Designing a minibinder against a high-potential iron-sulfur protein

The binder covers a mixed surface on a high-potential iron-sulfur protein from Pseudomonadota: a short helical stretch and neighbouring loops, where hydrophobic side chains lie close to lysines and an arginine. All structures and binding outcomes here come from prediction, and none has been measured.

Target sequence: MVSRRNFVKLAAVSASVPLLGQVSLSASAAEKVPADDPAALSLKYVEVASDATRTDKGGVAGADQICGNCRFYADSDTPDWGGCVLFQNRLVAKGGWCVGWVPAT

Starting binder, 68 residues: SLREAKRFVRKVMRLAADKPIYQPVLANLARMIEDIDASGDEDSPEAMKMLDAINSVLEELYDMVLNQ

Backbone model:
Amino acid sequence: MVSRRNFVKLAAVSASVPLLGQVSLSASAAEKVPADDPAALSLKYVEVASDATRTDKGGVAGADQICGNCRFYADSDTPDWGGCVLFQNRLVAKGGWCVGWVPAT
Amino acid sequence: SLREAKRFVRKVMRLAADKPIYQPVLANLARMIEDIDASGDEDSPEAMKMLDAINSVLEELYDMVLNQ
């Protein structure tokens, strides 16, 4: 196991890393879920939640349900898009929805 | 209820066996359940919430497959 003390030194020297990390990390952004993806079609995923009929679930009114407040959603480096575990962490619209929606809390 | 989630995903997979559109999402749900099993942490609050969330998705898929 490489010493944790060595990694702390690298982190301190890497105070200028924001310039390098900013460029390198942007090049590998995750793919957005395609419109014809079978998993997305099977869960009736929409990029705009108001396009779907959403019934109350888990104490949350249907009108309040979006990917952004779903248990399976994680914020990403792409604004207004995040990874969804149901779609193997491919990007879904934060304001979207699918029938797999479950409250984050 | 790890064992219940395993049983339910297999039940839905059998019900949807002739409907290819459901197979990718069901395979991924089955993989998520197996990852929880392999972690040995299935009794944690976080794992239990995830299993409940997976079961909720399986219930929605089950209803849709029956209504096909």
């Amino acid at each position: 196991m490489v010493s944790r003390r060595n990694f702390v030194k690298l982190a301190a020297v890497s105070a200028s890393v924001p310039l390098l990390g900013q460029v390198s990390l942007s090049a590998s952004a995750a793919e957005k879920v395609p419109a014809d993806d079978p998993a997305a079609l099977s869960l009736k995923y929409v990029e705009v939640a108001s396009d779907a009929t959403r019934t109350d679930k888990g104490g949350v009114a249907g009108a309040d349900q979006i990917c952004g407040n779903c248990r399976f959603y994680a914020d990403s480096d792409t604004p207004d898009w995040g990874g969804c575990v149901l779609f193997q962490n491919r990007l879904v619209a934060k304001g979207g929805w699918c029938v797999g929606w479950v409250p984050a809390t | 209820s790890l064992r219940e989630a395993k049983r339910f995903v297999r039940k839905v997979m059998r019900l949807a066996a002739d409907k290819p559109i459901y197979q990718p999402v069901l395979a991924n749900l089955a993989r998520m359940i197996e990852d929880i099993d392999a972690s040995g942490d299935e009794d944690s609050p976080e794992a239990m919430k995830m299993l409940d969330a997976i079961n909720s998705v399986l219930e929605e898929l089950y209803d849709m497959v029956l209504n096909q």

The binder's second helix runs from the target's helical stretch, Pro38 to Leu43, across to Val85, Leu86 and Phe72. Its third helix also meets Phe72 and Leu43, and reaches the target's Lys44, Lys57, Arg71, Val99 and Gly100. Every edit changes a binder residue, and each design is compared with the template, the best design so far, which at first is the starting sequence.

The first edit is p.Asn28Tyr, in the second helix, where asparagine hydrogen-bonds to the backbone of the target's Val85 and Leu86. Computed binding goes down sharply. Tyrosine rests against the target's Leu86 and Gln88 without making those bonds, which suggests that a small amide suits this exposed backbone better than a large ring does.

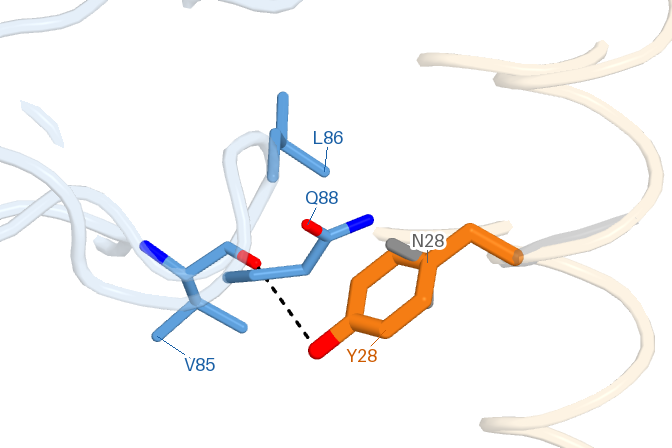
The p.Asn28Tyr edit near the target's Val85, Leu86 and Gln88, with the old binder overlaid on the new pose, the old side chain gray, the new one orange and target residues blue. Each close-up shows one of several predicted models, with close polar atoms joined by dashes; the text follows the consensus of the predictions, so the two can differ.

Next comes p.Arg10Lys + p.Met50Leu + p.Gln68Ser. Of these residues, only Met50 has a steady target contact, with Phe72. Predicted binding is essentially unchanged, and the template stays. Lys10 and Ser68 make no steady contact either, while Leu50 only grazes Phe72, so close packing from position 50 seems dispensable.

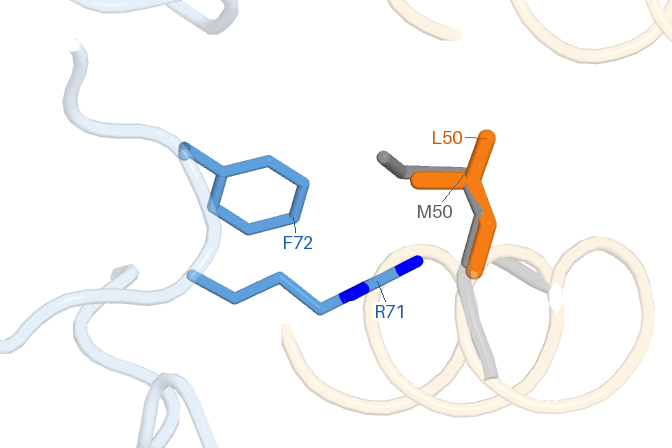
The p.Met50Leu edit beside the target's Arg71 and Phe72.

In p.Ile21Val + p.Glu60Ile + p.Leu61Glu, three interface residues change. Ile21 lies against the target's Pro38, Leu41 and Ser42, Glu60 forms a salt bridge with Lys57 and touches Val99, and Leu61 meets Leu43. This design is a far poorer predicted binder, and it cannot be placed reliably on the target. Losing the charge pair and putting a carboxylate beside Leu43 are both plausible causes, though neither is tested alone here.

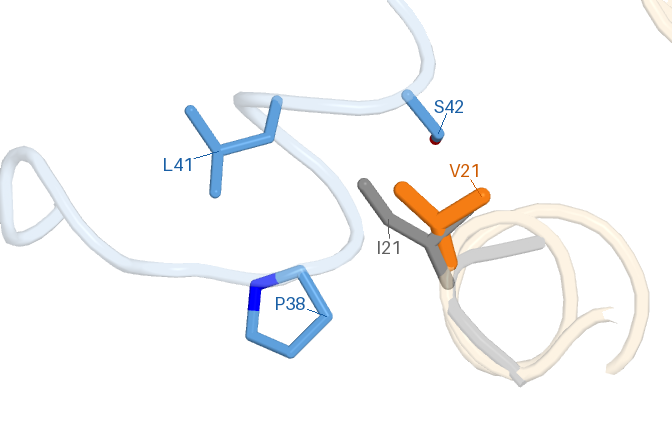
The p.Ile21Val edit near the target's Pro38, Leu41 and Ser42, with the variant overlaid on the template's pose.

The design p.Val25Glu + p.Glu60Lys + p.Leu61Phe changes the same pair in the third helix, along with a valine that nestles against the target's Ala39 and Leu43. Predicted binding is greatly reduced, and no dependable arrangement emerges. A charge in the hydrophobic patch, a lysine facing the target's Lys57 and a bulky ring by Leu43 could each contribute.

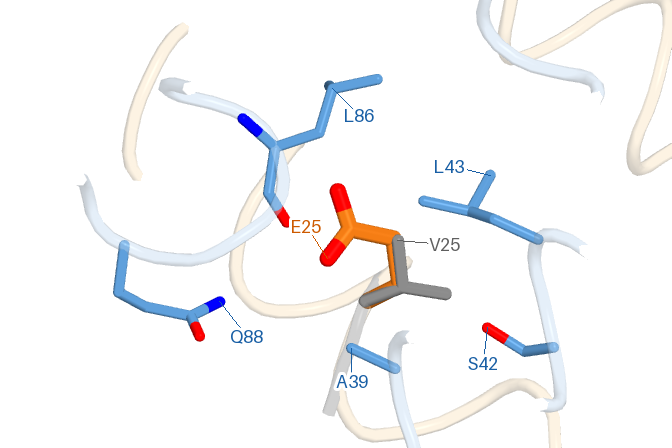
The p.Val25Glu edit among the target's Ala39, Ser42, Leu43, Leu86 and Gln88.

With p.Lys49Ala, the third helix gives up a lysine that lies along the target's Arg71. Computed binding holds about level, and the edit is not kept. Alanine hardly reaches the arginine. The lysine probably adds little, perhaps because repulsion between like charges offsets its packing.

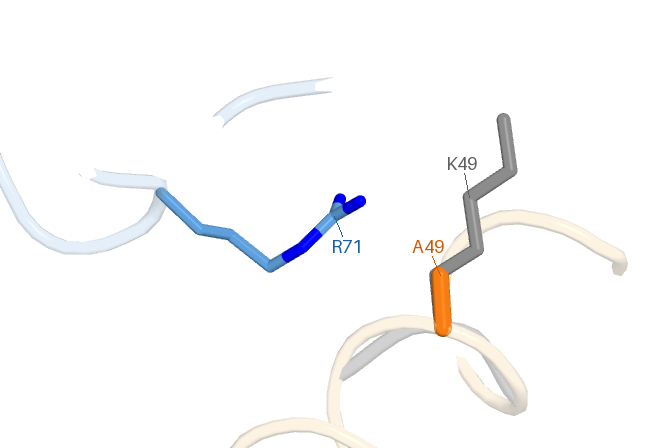
The p.Lys49Ala edit opposite the target's Arg71.

The edit p.Val57Arg replaces a third-helix valine tucked among the target's Phe72, Leu86 and Gly100. The result is a much poorer predicted binder, whose position on the target is uncertain. Arginine is long and charged, and this compact, nonpolar site probably offers it neither room nor a partner.

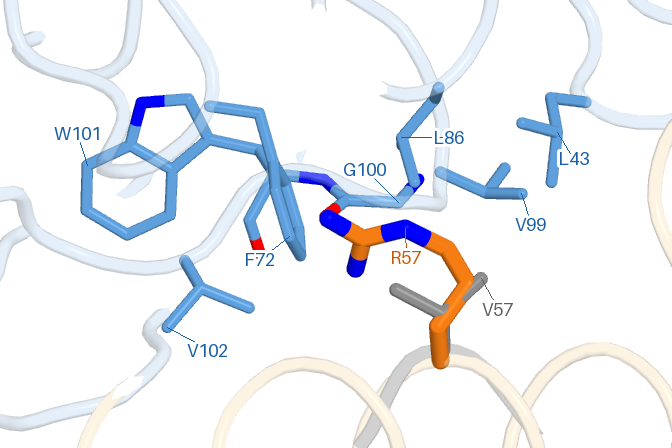
The p.Val57Arg edit near the target's Leu43, Phe72, Leu86 and Gly100, with the variant overlaid on the template's pose.

Nearby, p.Ile54Phe enlarges a residue that only brushes the target's Phe72. Predicted binding stays much the same, as does the template. The new ring does settle against Phe72, but the binder's Met32 loses its contact with that residue, so the edit may simply trade one contact for another.

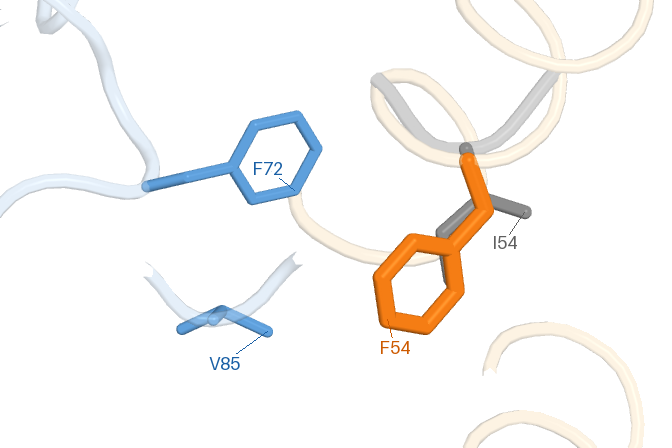
The p.Ile54Phe edit beside the target's Phe72 and Val85.

The design p.Leu29Val + p.Ala53Asn + p.Ser56Arg involves both interface helices. Ala53 sits against the target's Phe72, while Leu29 skims Leu86 and Ser56 skims Lys57 and Val102. Computed binding goes down steeply, leaving no trustworthy model of the complex. Asparagine may crowd Phe72 and arginine may repel the target's Lys57, but the effects cannot be separated.

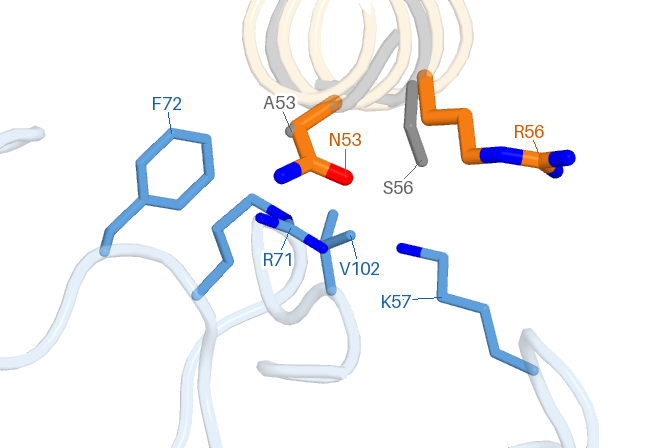
The p.Ala53Asn and p.Ser56Arg edits near the target's Lys57, Arg71, Phe72 and Val102, with the variant overlaid on the template's pose.

On its own, p.Leu61Met alters a third-helix contact with the target's Leu43. Predicted binding is reduced. Methionine still reaches Leu43, but the binder's Pro24 loses touch with the target's Pro38. Branched leucine may seat the helices better than a flexible, unbranched chain can.

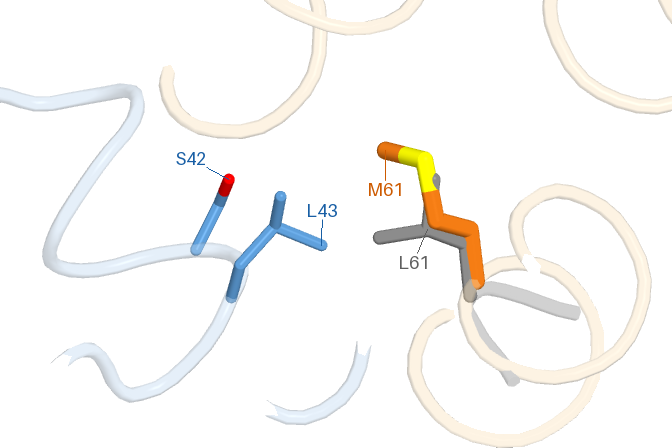
The p.Leu61Met edit by the target's Ser42 and Leu43.

In the second helix, p.Met32Trp replaces a side chain that spans the target's Phe72 and Val85. This is a far poorer predicted binder. Tryptophan keeps both partners, yet the binder's Asn28 loses its hydrogen bond to Val85, and Ile21 slips off Pro38. The bulky ring probably shifts the helix, with costs well beyond the edited position.

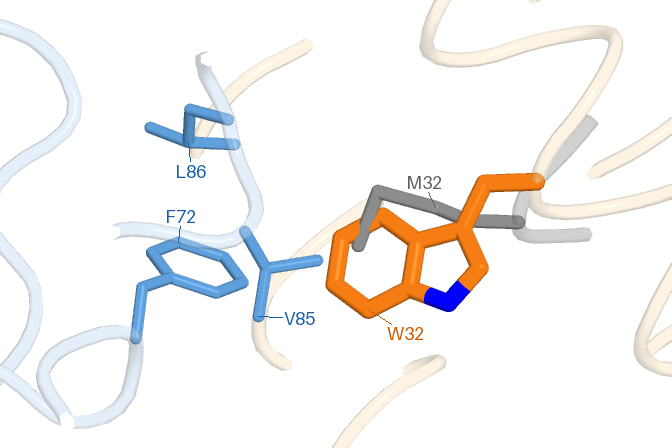
The p.Met32Trp edit near the target's Phe72, Val85 and Leu86.

At the other end of that helix, p.Tyr22Leu changes a residue resting on the target's Ser42. Computed binding goes down a long way. Leucine still touches Ser42, and the binder's Ile21 even gains a backbone hydrogen bond with that serine. The contacts do not explain a loss this large.

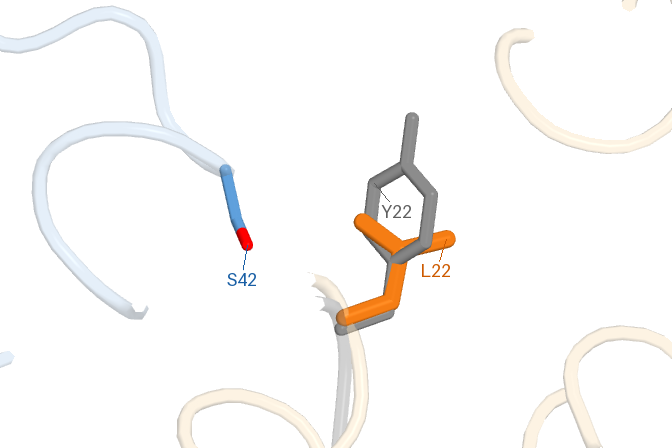
The p.Tyr22Leu edit next to the target's Ser42.

The edit p.Glu60Tyr replaces the glutamate that pairs with the target's Lys57 and leans on Val99. Predicted binding is reduced. Tyrosine lies against Leu43 and Val99, but the salt bridge is gone, and the binder's Met64 comes away from the target's Lys44 and Val99. Fresh packing here and elsewhere apparently fails to cover those losses.

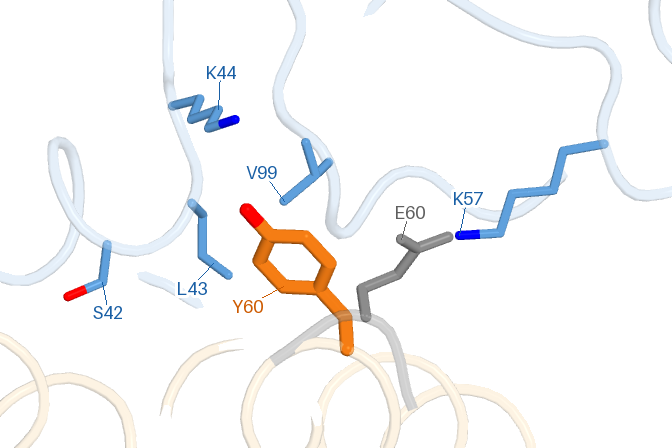
The p.Glu60Tyr edit among the target's Leu43, Lys44, Lys57 and Val99.

With p.Glu60His, the same partner of the target's Lys57 and Val99 becomes a smaller, polar ring. This too is a poorer predicted binder. Histidine hydrogen-bonds to Lys57 and keeps the Val99 contact, so the likely missing ingredient is the negative charge.

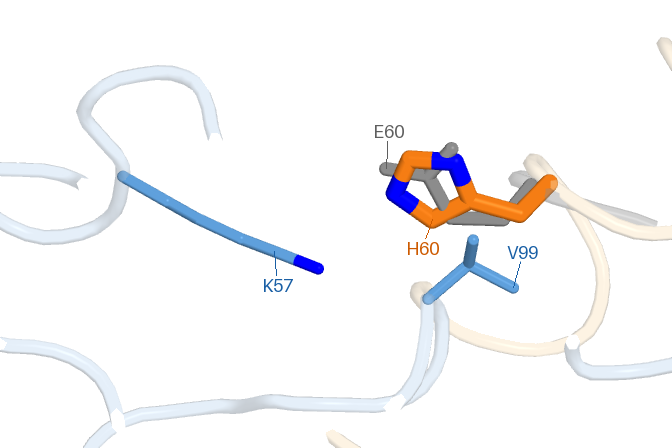
The p.Glu60His edit beside the target's Lys57 and Val99.

In p.Glu60Phe, that salt-bridging glutamate gives way to a wholly nonpolar ring. Computed binding goes down heavily. Phenylalanine touches the target's Val99 but offers Lys57 no polar partner, and the binder's Met64 loses Val99. All three rings remove the charge pair, which is probably their shared weakness.

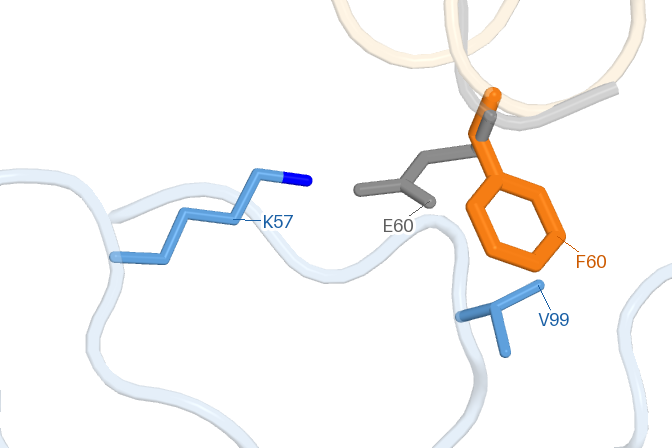
The p.Glu60Phe edit beside the target's Lys57 and Val99.

The design p.Ile21Asn + p.Val25Leu + p.Ala53Arg changes two residues that cover the target's helical stretch and the alanine against its Phe72. Predicted binding is drastically reduced, with no reliable placement of the binder. Asparagine gives up hydrophobic surface, while leucine and arginine add bulk where small residues fit, so any of the three could be responsible.

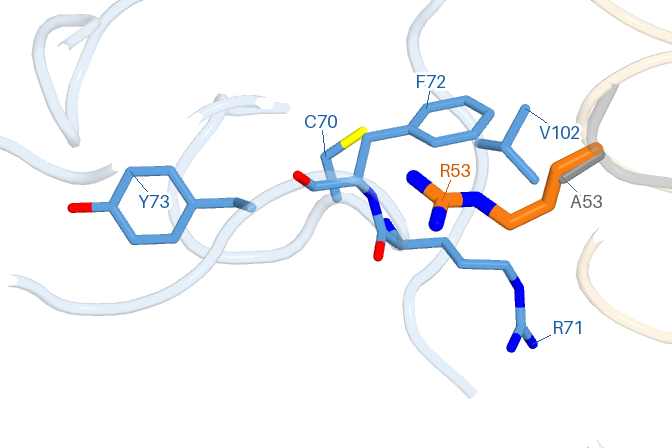
The p.Ala53Arg edit near the target's Arg71, Phe72, Tyr73 and Val102, with the variant overlaid on the template's pose.

The edit p.Ile21Leu swaps the residue against the target's Pro38, Leu41 and Ser42 for its isomer. This design is a better predicted binder and becomes the template. Leucine meets the same residues, so the contacts alone do not explain the gain. It branches farther from the backbone and generally favors helices more than isoleucine, and either property may help.

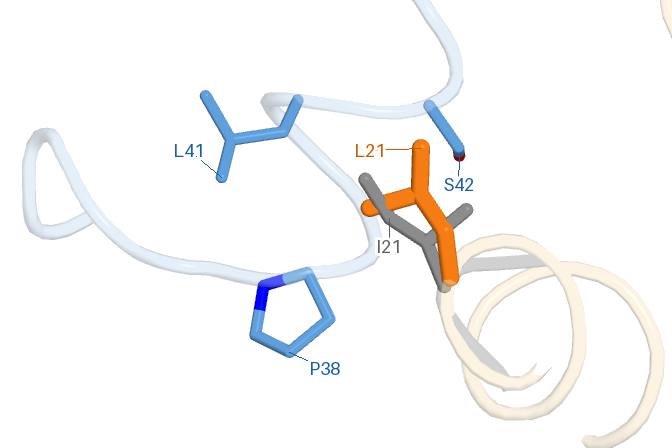
The p.Ile21Leu edit against the target's Pro38, Leu41 and Ser42.

On this template, p.Leu29Met lengthens a second-helix residue that scarcely reaches the target's Leu86. Computed binding goes down. Methionine makes fuller contact with Leu86, so the interface offers no obvious explanation. Leucine might be the better support for the binder's own fold.

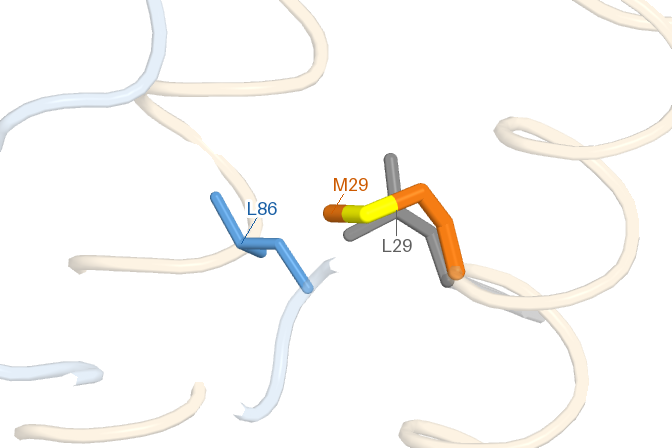
The p.Leu29Met edit near the target's Leu86.

With p.Leu61Gly, the leucine against the target's Leu43 loses its entire side chain. Predicted binding is severely reduced, and the binder no longer has a well-defined position. Glycine probably leaves a hydrophobic gap and loosens the helix. As with methionine, the result points to leucine's shape mattering here.

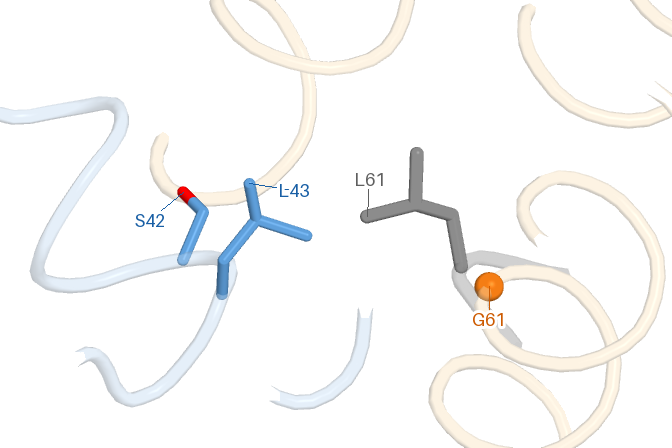
The p.Leu61Gly edit by the target's Ser42 and Leu43.

The design p.Ser1Met + p.Lys19His + p.Lys49Glu changes two loop residues with no steady target contact, plus the lysine alongside the target's Arg71. Predicted binding is improved, and all three edits enter the template. Met1 and His19 make no steady contact, while Glu49 forms a salt bridge with Arg71. That pairing is the likeliest reason, and it fits the earlier indifference to alanine, but no design isolates it.

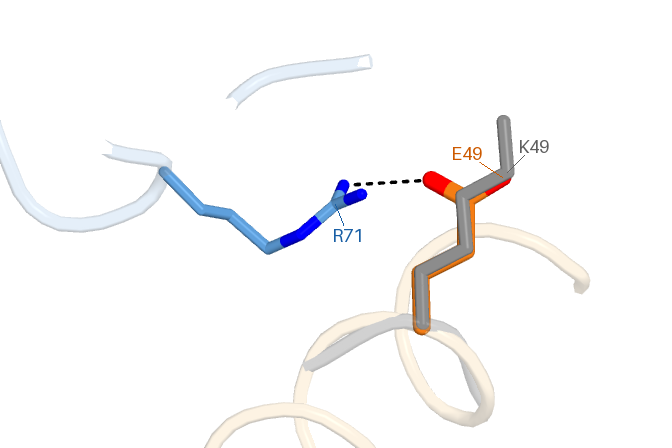
The p.Lys49Glu edit facing the target's Arg71.

The best design overall carries p.Ser1Met + p.Lys19His + p.Ile21Leu + p.Lys49Glu. It is a better predicted binder than the start, and its interface is modelled with confidence.

Final sequence: MLREAKRFVRKVMRLAADHPLYQPVLANLARMIEDIDASGDEDSPEAMEMLDAINSVLEELYDMVLNQ

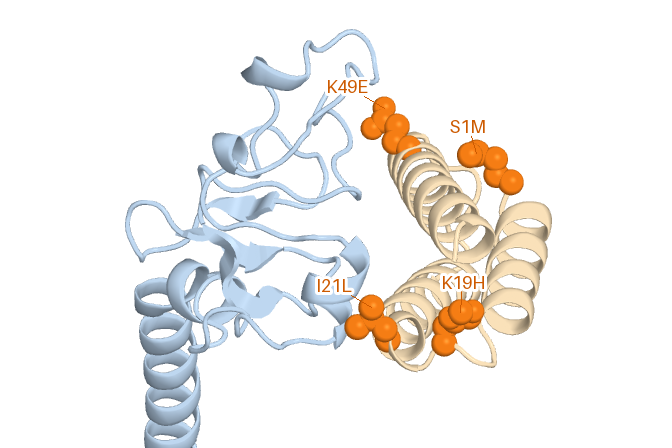
The whole final complex, with the target pale blue, the binder pale orange and the side chains that differ from the start as orange spheres.

For this target, the predictions favor closely fitting hydrophobic side chains supported by specific polar contacts. On the binder, that means leucine at 21 against the target's helical stretch, leucine at 61 against Leu43, a compact valine at 57 by Phe72 and Leu86, and methionine at 32 across Phe72 and Val85. Tyr22 and Leu29 are worth keeping, though the reasons are unclear. Small residues also look preferable at 25 and 53, but those were changed only alongside other edits.

Among polar contacts, the predictions favor asparagine at binder position 28 for the target's loop backbone, glutamate at 60 for Lys57 and, less certainly, glutamate at 49 for Arg71. They argue against large rings at 28, 32 and 60, arginine at 57 and glycine at 61. Extra packing is not enough in itself: a new contact can displace an existing one or cost a hydrogen bond or salt bridge.